The surface this binder covers is a mostly greasy patch with a basic rim. The target is a cation transporter from Methylomarinum, and the sequence shown may be only one domain of it. At the centre of the patch, a loop running through G105, S107 and C108 leads into a helix that presents P109, A110, C111, L113, L114, M117 and S118. I32, I35 and L36 lie to one side on another helix, and L155, G156 and Y157 lie near the end of the chain. Lysines K39, K83, K121 and K154 bring positive charge to the edges. C108 and C111 form the CxxC pattern that many metal-transport domains use to hold metal ions.

Target sequence: MDTKNFTLVKTWENRIKAVSPVLKDEPDRAYIFQILLNKRPEISELQISVKSGEIDIRYDAEKMPRAALLKAMDAMLANVAKKPVAAVKKQLPGTPEEIELLVEGMSCPACALLIEMSLKKEEQIVDASADLETKRVKVYGTQSKRQVIEKIEKLGYKHIVESK

The binder is a 72-residue minibinder made of short helices. Every structure and every ranking described here is computed, not measured in a laboratory.

Starting binder sequence: QFLFSDEFLKKLLEALYDGDKERFEAHFDVMASMVNEESREELEEELRAVEKMGFDEAKERLKKFIDRLFNN

Predicted complex (target, then binder):
């Protein structure tokens, strides 16, 4: 079976490892892919390395044969690859610093993605990540901590705690 | 559980009713990023339909629509 959006690295009876250039250095795509794939009941574990584009999946091969899984993955990766990612040229008026905040109001995957995508649109922000499980938002850029907090508050998230 | 919590939907509807275009578009863009193009058009139509409703009715209708779209 020919796949266009990933290369198989290793297979087991109920597990595969693959590498996808679609996901490499693309955290928004990886997040969407993870959400979509994890909705399938046949998937028991899914891990993605954004740095390498590596995908590690454990699944029930009796319910979903490997060939069907590979076909579904290829189709999902093709769809995710067509979605735009923010490609804003950054104009930085200084040395970037990392800011970390605790945003306790992140209650769902969409909430985390909203914060992350909104921050990434800022010209002074090089990168941003929002982690639903830890409630942490990390921002690398030249915007002040106060400016970042104000942006998040404008989205409707009010319980923001500064962490070092 | 859910891609979109009650809090997320509440904030989306508040932005819609307050006329806060920037906040509304930010929330909408997230929802749209999780659907295909056909479902995106359905989402846009649903949001236009709920704009005329009271807040509680709009929230319940939108929750049912999202449940059909993503979880059924």
């Amino acid at each position: 079976m020919d796949t266009k959006n990933f290369t198989l690295v290793k297979t087991w009876e109920n597990r595969i490892k693959a590498v996808s250039p679609v996901l490499k250095d693309e955290p928004d795509r990886a997040y969407i892919f993870q959400i979509l794939l994890n909705k399938r009941p046949e998937i028991s574990e899914l891990q993605i390395s954004v740095k390498s584009g590596e995908i590690d999946i454990r699944y029930d091969a009796e319910k979903m044969p490997r060939a069907a899984l590979l076909k579904a993955m290829d189709a999902m990766l093709a769809n995710v690859a067509k979605k735009p990612v923010a490609a804003v040229k950054k104009q930085l008026p200084g040395t970037p610093e990392e800011i970390e905040l605790l945003v306790e109001g992140m209650s769902c995957p969409a909430c985390a993605l909203l914060i992350e995508m909104s921050l990434k649109k800022e010209e002074q922000i090089v990168d941003a990540s929002a982690d639903l499980e830890t409630k942490r938002v990390k921002v690398y850029g030249t915007q002040s901590k106060r400016q970042v907090i104000e942006k998040i508050e404008k989205l409707g998230y009010k319980h923001i705690v500064e962490s070092k | 559980q859910f891609l979109f919590s009650d809090e997320f939907l509440k904030k989306l509807l508040e932005a819609l009713y307050d006329g806060d275009k920037e906040r509304f578009e930010a929330h909408f863009d997230v929802m749209a990023s999780m659907v295909n193009e056909e479902s995106r058009e359905e989402l846009e139509e649903e949001l236009r339909a709920v704009e005329k409703m009271g807040f509680d009715e709009a929230k319940e209708r939108l929750k049912k629509f999202i449940d059909r779209l993503f979880n059924n």

In the starting model, the binder's opening loop and helix 1 sit over the target's loop and the start of its helix. F8 rests on C108, A110, C111 and L114. S5 hydrogen-bonds to S107, and the backbones of L3 and A110 bond to each other. From helix 2, V30 and M34 cover A110 and L113, H27 meets L114, and D29 forms a salt bridge with K121. This design is the first parent. Each candidate below changes the current parent, and a candidate that ranks higher becomes the next one.

Q: F4 sits in the binder's opening loop. What does the mutation F4E do?

A: The candidate ranks lower in the prediction, so the parent stays. F4 lies against A110, while E4 finds no lasting partner and the whole binder shifts. F2 moves onto P109, A110 and L113, but the L3–A110 backbone bond and S5's contacts with S107 are lost. A charged side chain probably suits this nonpolar spot poorly.

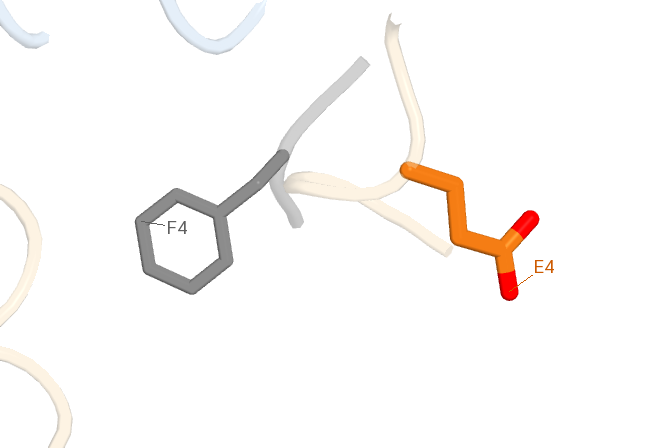
F4E, with the old binder laid onto the new pose; the old side chain is gray, the new one orange, and no target residue is close enough to be drawn. Here and below, any dashes link polar atoms that lie close in one sampled model; the text follows the consensus of the predictions, so the two can differ.

Q: F8 is on helix 1, facing the target. How does F8K fare?

A: It ranks far lower, and the parent is kept. F8 covers C108, A110, C111 and L114; the model cannot place K8 with any confidence. The likely problem is a positive charge where the target offers mainly nonpolar surface.

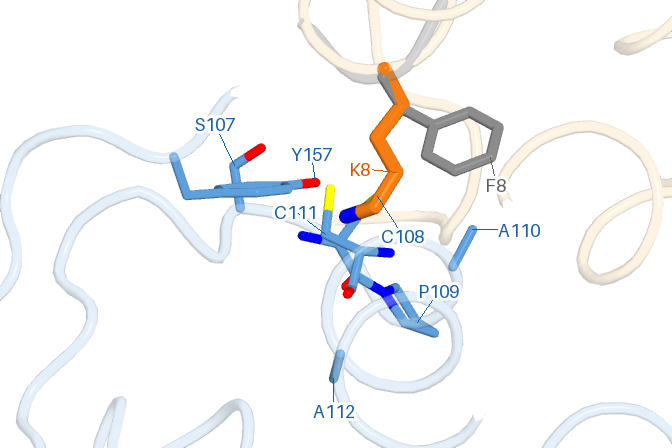
F8K laid onto the earlier design's pose, with S107, C108, P109, A110, C111, A112 and Y157 of the target.

Q: What if the charge at that position is negative, as in F8E?

A: This candidate also comes out behind in the prediction, though not by as wide a margin as F8K. E8 has no reliable placement either, so F8's contacts have no clear replacement. Charge of either sign seems unwelcome here. The parent is unchanged.

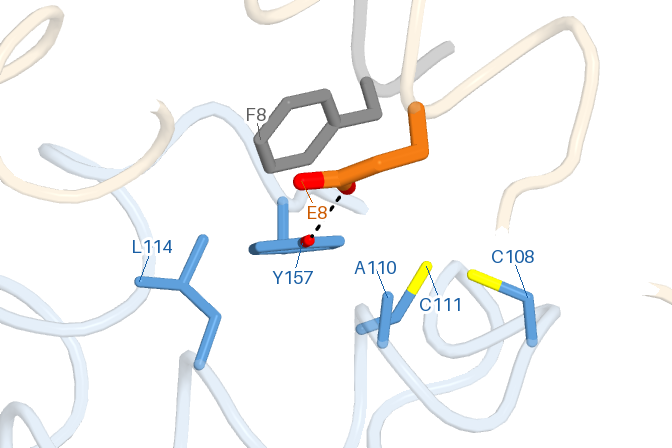
F8E beside C108, A110, C111, L114 and Y157 of the target.

Q: M34, at the end of helix 2, also faces the target. What follows from M34E?

A: A lower predicted rank, and no change of parent. M34 covers A110 and L113, whereas E34's position is uncertain. The loss fits the swap of a long nonpolar side chain for a charged one beside nonpolar residues.

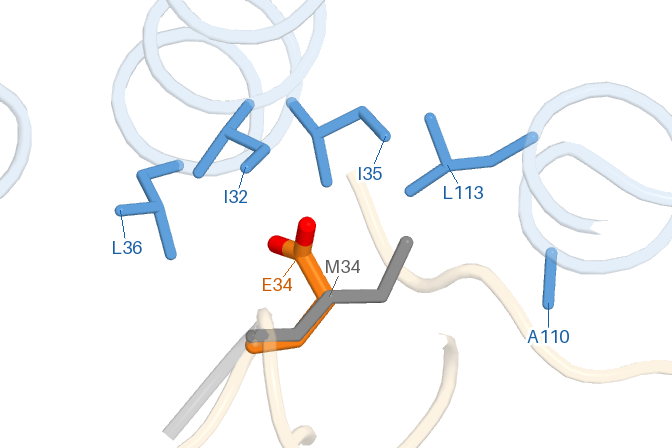
M34E laid onto the earlier design's pose, with I32, I35, L36, A110 and L113 of the target.

Q: Two mutations now come together: S5E in the opening loop and E7Y at the start of helix 1. Where does the pair rank?

A: Far lower than the parent, which stays. S5 hydrogen-bonds to S107 and also touches C108; E7 only grazes S107. Neither new side chain is placed with confidence. Both replacements are larger than S5 or E7, so crowding is possible, but the pair cannot show which mutation costs more.

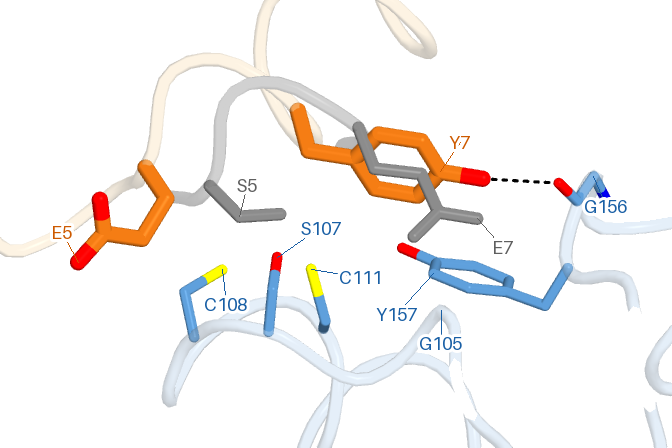
S5E and E7Y near G105, S107, C108, C111, G156 and Y157 of the target.

Q: Another pair joins F4L in the loop with A26R on helix 2. Does it help?

A: No, the candidate falls far behind in the prediction and is dropped. F4 touches A110, and A26 lightly meets L114, S118 and L155. Neither L4 nor R26 settles into a dependable position. R26 is much bulkier than alanine, which may matter, but the two effects cannot be separated.

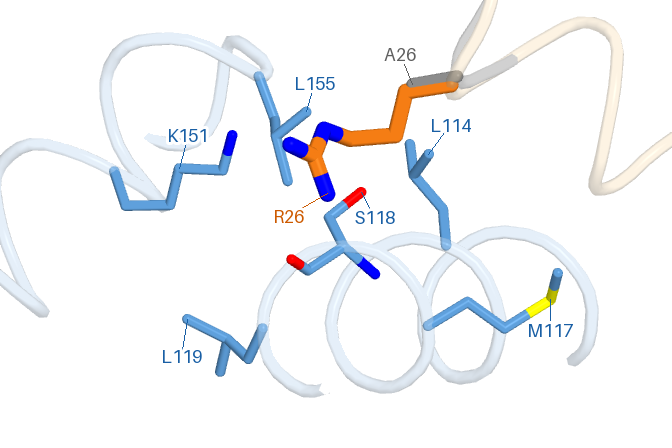
A26R laid onto the earlier design's pose, with L114, M117, S118, L119, K151 and L155 of the target.

Q: E7K on helix 1 is paired with N71K, near the end of the binder. What is the result?

A: The pair ranks lower, and the parent holds. K7 still makes only light contact, now with G105 as well as S107. N71 has a slight contact with K39 that K71 does not keep. Placing a lysine near K39 may be unfavorable because like charges repel, though the drop cannot be assigned to either mutation.

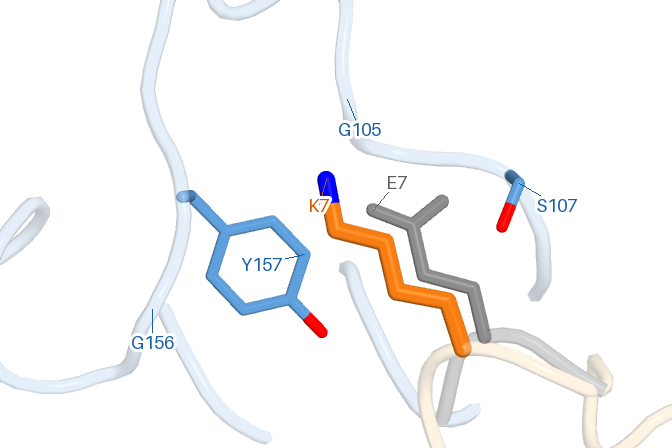
E7K near G105, S107, G156 and Y157 of the target.

Q: A26 is small and sits near L114, S118 and L155. What does A26M, tested alone, achieve?

A: It ranks about level with the parent, which is therefore retained. The longer M26 makes fuller contact with S118 and L155, yet the ranking barely moves. Extra contact area, it appears, is not automatically an advantage.

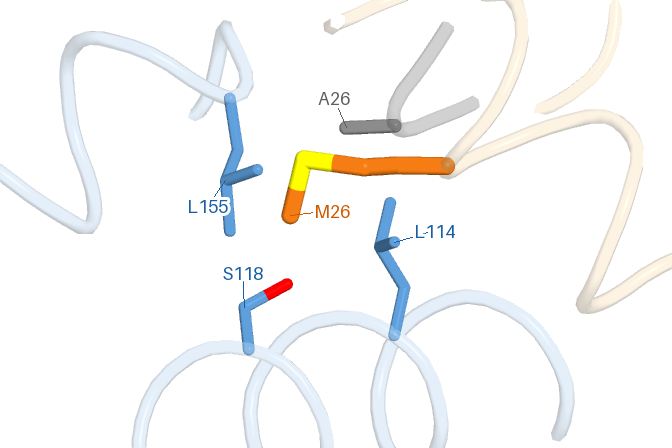
A26M with L114, S118 and L155 of the target.

Q: K11, on helix 1, lies against G156 and Y157. What changes with K11R?

A: The candidate ranks higher and becomes the parent, so R11 is carried forward. R11 keeps both contacts, and its side chain adds hydrogen bonds to Y157 and to the backbones of G105 and G156. Arginine's greater capacity for hydrogen bonding probably contributes.

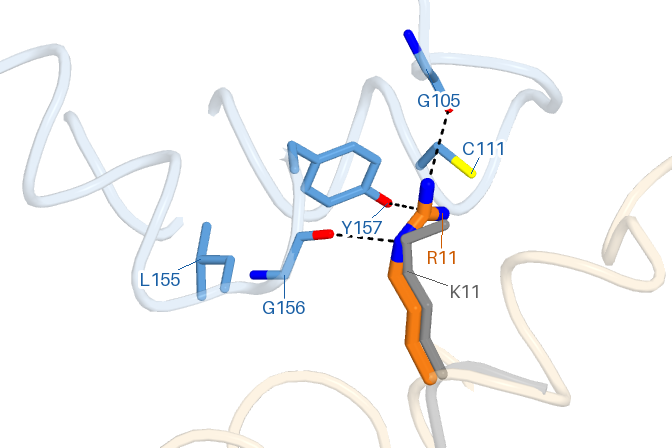
K11R, with the old binder laid onto the new pose, and G105, C111, L155, G156 and Y157 of the target.

Q: With R11 in place, S5 is changed alone. How does S5L rank?

A: Far lower, so the R11 parent remains. S5's hydrogen bond to S107 and its contact with C108 disappear, and L5 finds no stable partner. The binder shifts: F4 gains P109, but L3 loses P109 and its backbone bond to A110, and R23 loses its bond to the backbone of K154. Leucine cannot replace serine's polar bond, a plausible source of the trouble.

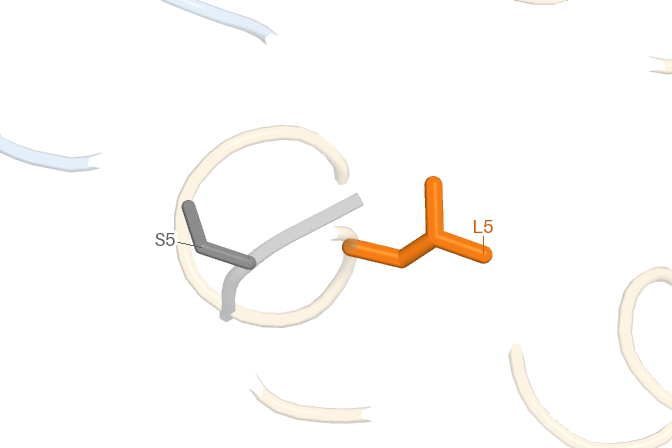
S5L, with the old binder laid onto the new pose; no target residue is close enough to be drawn.

Q: H27, on helix 2, rests on L114. What does H27N do?

A: It comes out behind in the prediction and is not kept. N27 only skims L114, and R23's bond to the backbone of K154 is lost too. The smaller asparagine probably covers L114 less well.

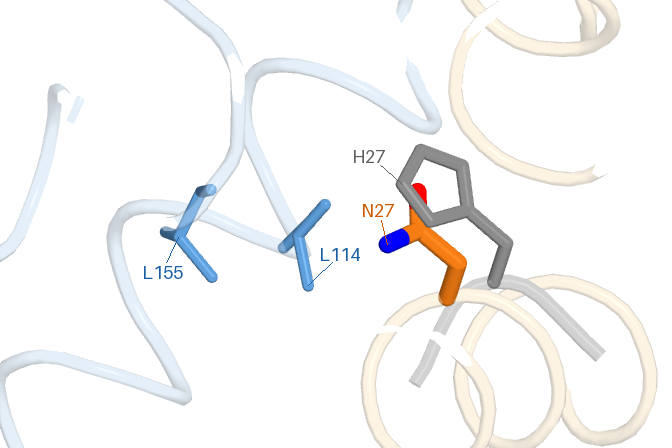
H27N with L114 and L155 of the target.

Q: F8L keeps position 8 nonpolar but removes the ring. Is that enough?

A: It is not; the candidate ranks far lower and the parent stands. F8 covers C108, A110, C111 and L114, while L8 has no trustworthy placement. Being nonpolar does not seem sufficient, and the aromatic ring may be what counts.

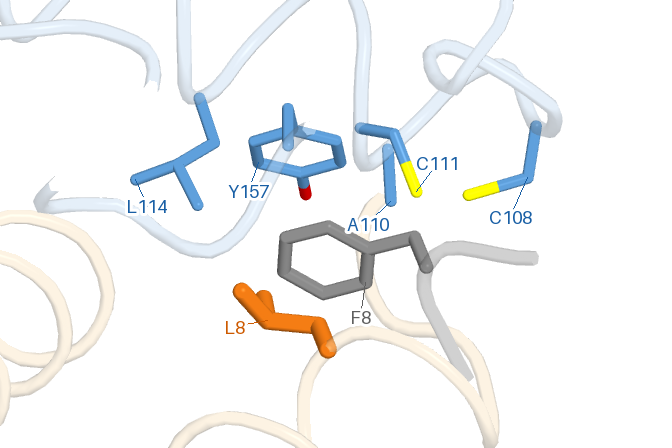
F8L with C108, A110, C111, L114 and Y157 of the target.

Q: Two prolines arrive together, Q1P at the start of the chain and R11P on helix 1. What happens?

A: The pair ranks higher, and both prolines pass to the new parent. This is surprising at position 11, where P11 keeps only G156 and gives up R11's hydrogen bonds. P1 has no steady contact, where Q1 lightly touched K39. Elsewhere, E7 gains a hydrogen bond to S107, H27 bonds to the backbone of L155, and the backbone of E37 bonds to N79, while F8 loses C108. The contacts do not settle why the pair gains, or which proline matters.

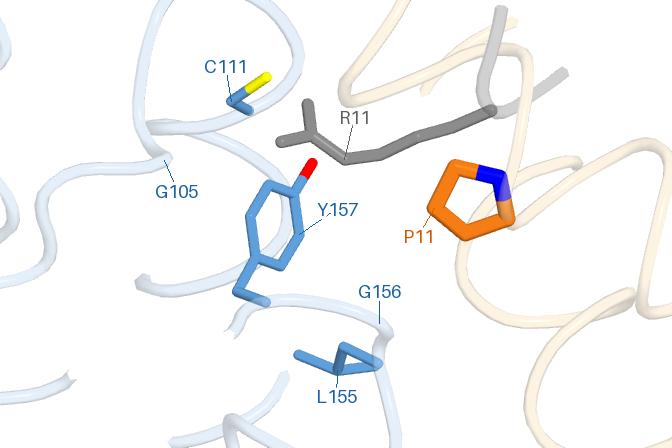
R11P with G105, C111, L155, G156 and Y157 of the target.

Q: On this parent, F8Y and H27Q are introduced together. Where does the candidate land?

A: Far behind in the prediction, so the parent is kept. F8 covers A110, C111 and L114, and H27 touches L114 and bonds to the backbone of L155. Neither Y8 nor Q27 has a dependable position. Tyrosine's added hydroxyl may sit badly among nonpolar neighbours, but H27Q could share the blame.

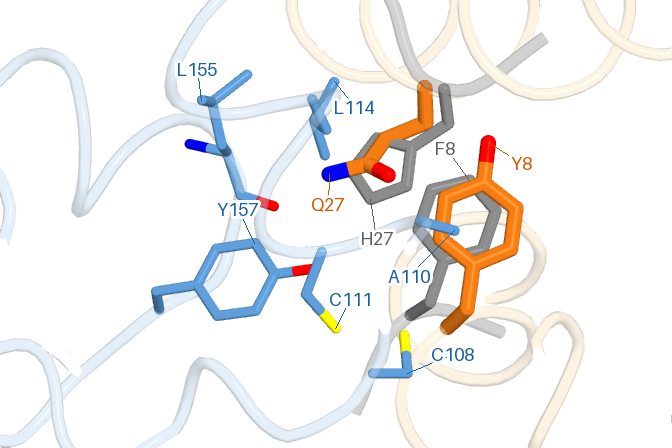
F8Y and H27Q laid onto the earlier design's pose, with C108, A110, C111, L114, L155 and Y157 of the target.

Q: E7A on helix 1 and R23M on helix 2 form the next pair. How do they do?

A: They rank far lower, and neither is carried forward. E7 hydrogen-bonds to S107, while R23 bonds to the backbone of K154 and covers L155. A7 and M23 are both placed without confidence. Neither alanine nor methionine has a side chain suited to replacing those polar bonds, a likely cost, although its split between the two positions is unknown.

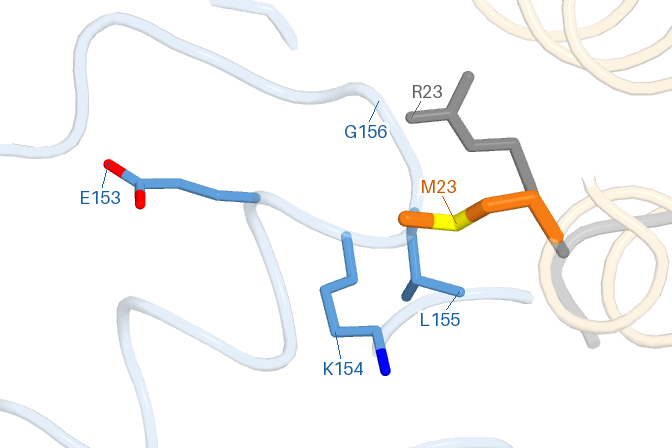
R23M laid onto the earlier design's pose, with E153, K154, L155 and G156 of the target.

Q: F8W retains an aromatic side chain and makes it larger. Does the prediction favor it?

A: It ranks far lower, leaving the parent in place. F8 touches A110, C111 and L114, but W8 cannot be positioned reliably. Tryptophan may simply be too large for this site.

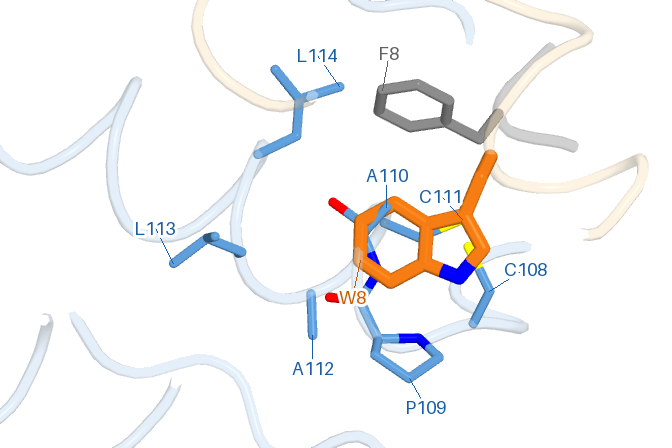
F8W laid onto the earlier design's pose, with C108, P109, A110, C111, A112, L113 and L114 of the target.

Q: M34Q offers a side chain of similar length, without a charge. How does it compare?

A: It comes out far behind, and M34 stays. In this parent M34 touches I35, P109, A110 and L113, while Q34's placement is unclear. Polarity alone may be enough to spoil the match with this largely nonpolar group.

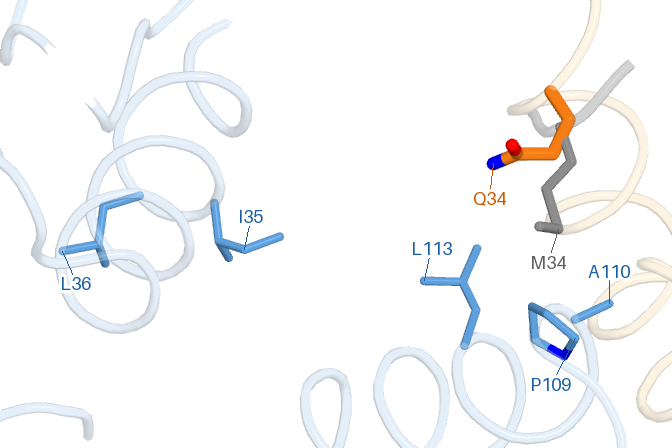
M34Q with I35, L36, P109, A110 and L113 of the target.

Q: V30, in the middle of the helix 2 contact, covers A110, L113 and L114. What does V30F bring?

A: A far lower rank, so the parent survives. F30 keeps all three contacts and adds M117, but the binder shifts, S5 loses its bond to S107, and M34 leaves I35 and P109. The larger ring probably does not fit without disturbing its neighbours.

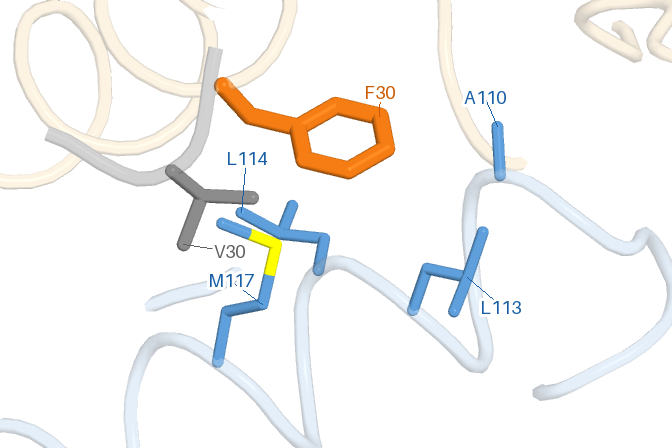
V30F with A110, L113, L114 and M117 of the target.

Q: F2, in the opening loop, lightly touches C108 and P109. What is the effect of F2P?

A: The candidate ranks higher and becomes the parent, with P2 carried forward. P2 keeps the same light contacts. D29 gains a salt bridge with K121, while H27 loses its bond to the backbone of L155 and M34 leaves I35 and P109. With gains and losses side by side, the contacts give no clear reason for the improvement.

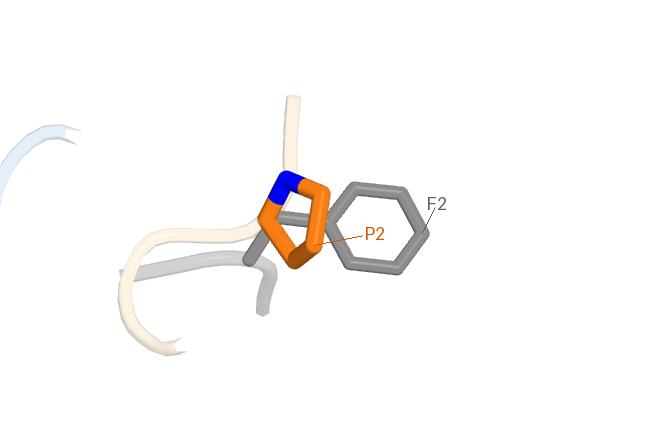
F2P in the binder's opening loop; no target residue is close enough to be drawn.

The best design overall is this F2P candidate, which carries Q1P, F2P and K11P relative to the start and ranks far higher than it in the prediction.

Final binder sequence: PPLFSDEFLKPLLEALYDGDKERFEAHFDVMASMVNEESREELEEELRAVEKMGFDEAKERLKKFIDRLFNN

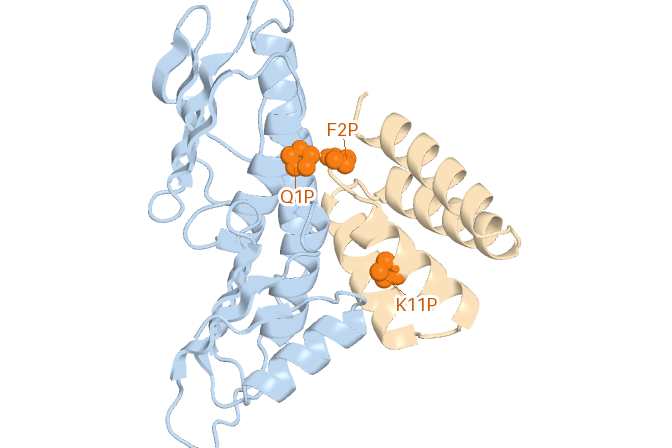
The whole final complex, with the target in pale blue, the binder in pale orange, and the side chains that differ from the start as orange spheres.

What does this target want from a binder? The predictions favor a phenylalanine at position 8, set against A110, C111 and L114. Charged, smaller nonpolar and larger aromatic replacements all rank lower there, as does tyrosine, though that was tested only alongside H27Q. Position 34 favors nonpolar methionine over glutamate or glutamine; its partners vary between models, and in the final one it meets L36. At position 30, compact valine covers A110, L113 and L114 better than bulky phenylalanine does.

Polar contacts matter at the edge of the patch. Position 5 favors a small serine that can bond to S107; leucine fails alone, and glutamate fails in a pair. Histidine at 27 is preferred to asparagine against L114. E7 bonds to S107 and R23 to the backbone of K154 in the final model, but their replacements were tested only in pairs, so their individual worth is less certain. D29, opposite K121, is a sensible charge match that was never itself varied.

Position 4 favors phenylalanine over glutamate beside A110, while the evidence against leucine is confounded by A26R. Position 26 tolerates methionine without benefit. At position 11, arginine improves on lysine, and proline then ranks higher still, but only together with Q1P. Proline at position 2 helps on its own, for reasons the contacts leave open.

What the predictions advise avoiding, then, is charge against the nonpolar centre, extra bulk at positions 8 and 30, and the loss of serine at position 5. They also caution against counting contacts as a guide: A26M and V30F both add some without ranking higher, while the proline pair ranks higher despite losing several.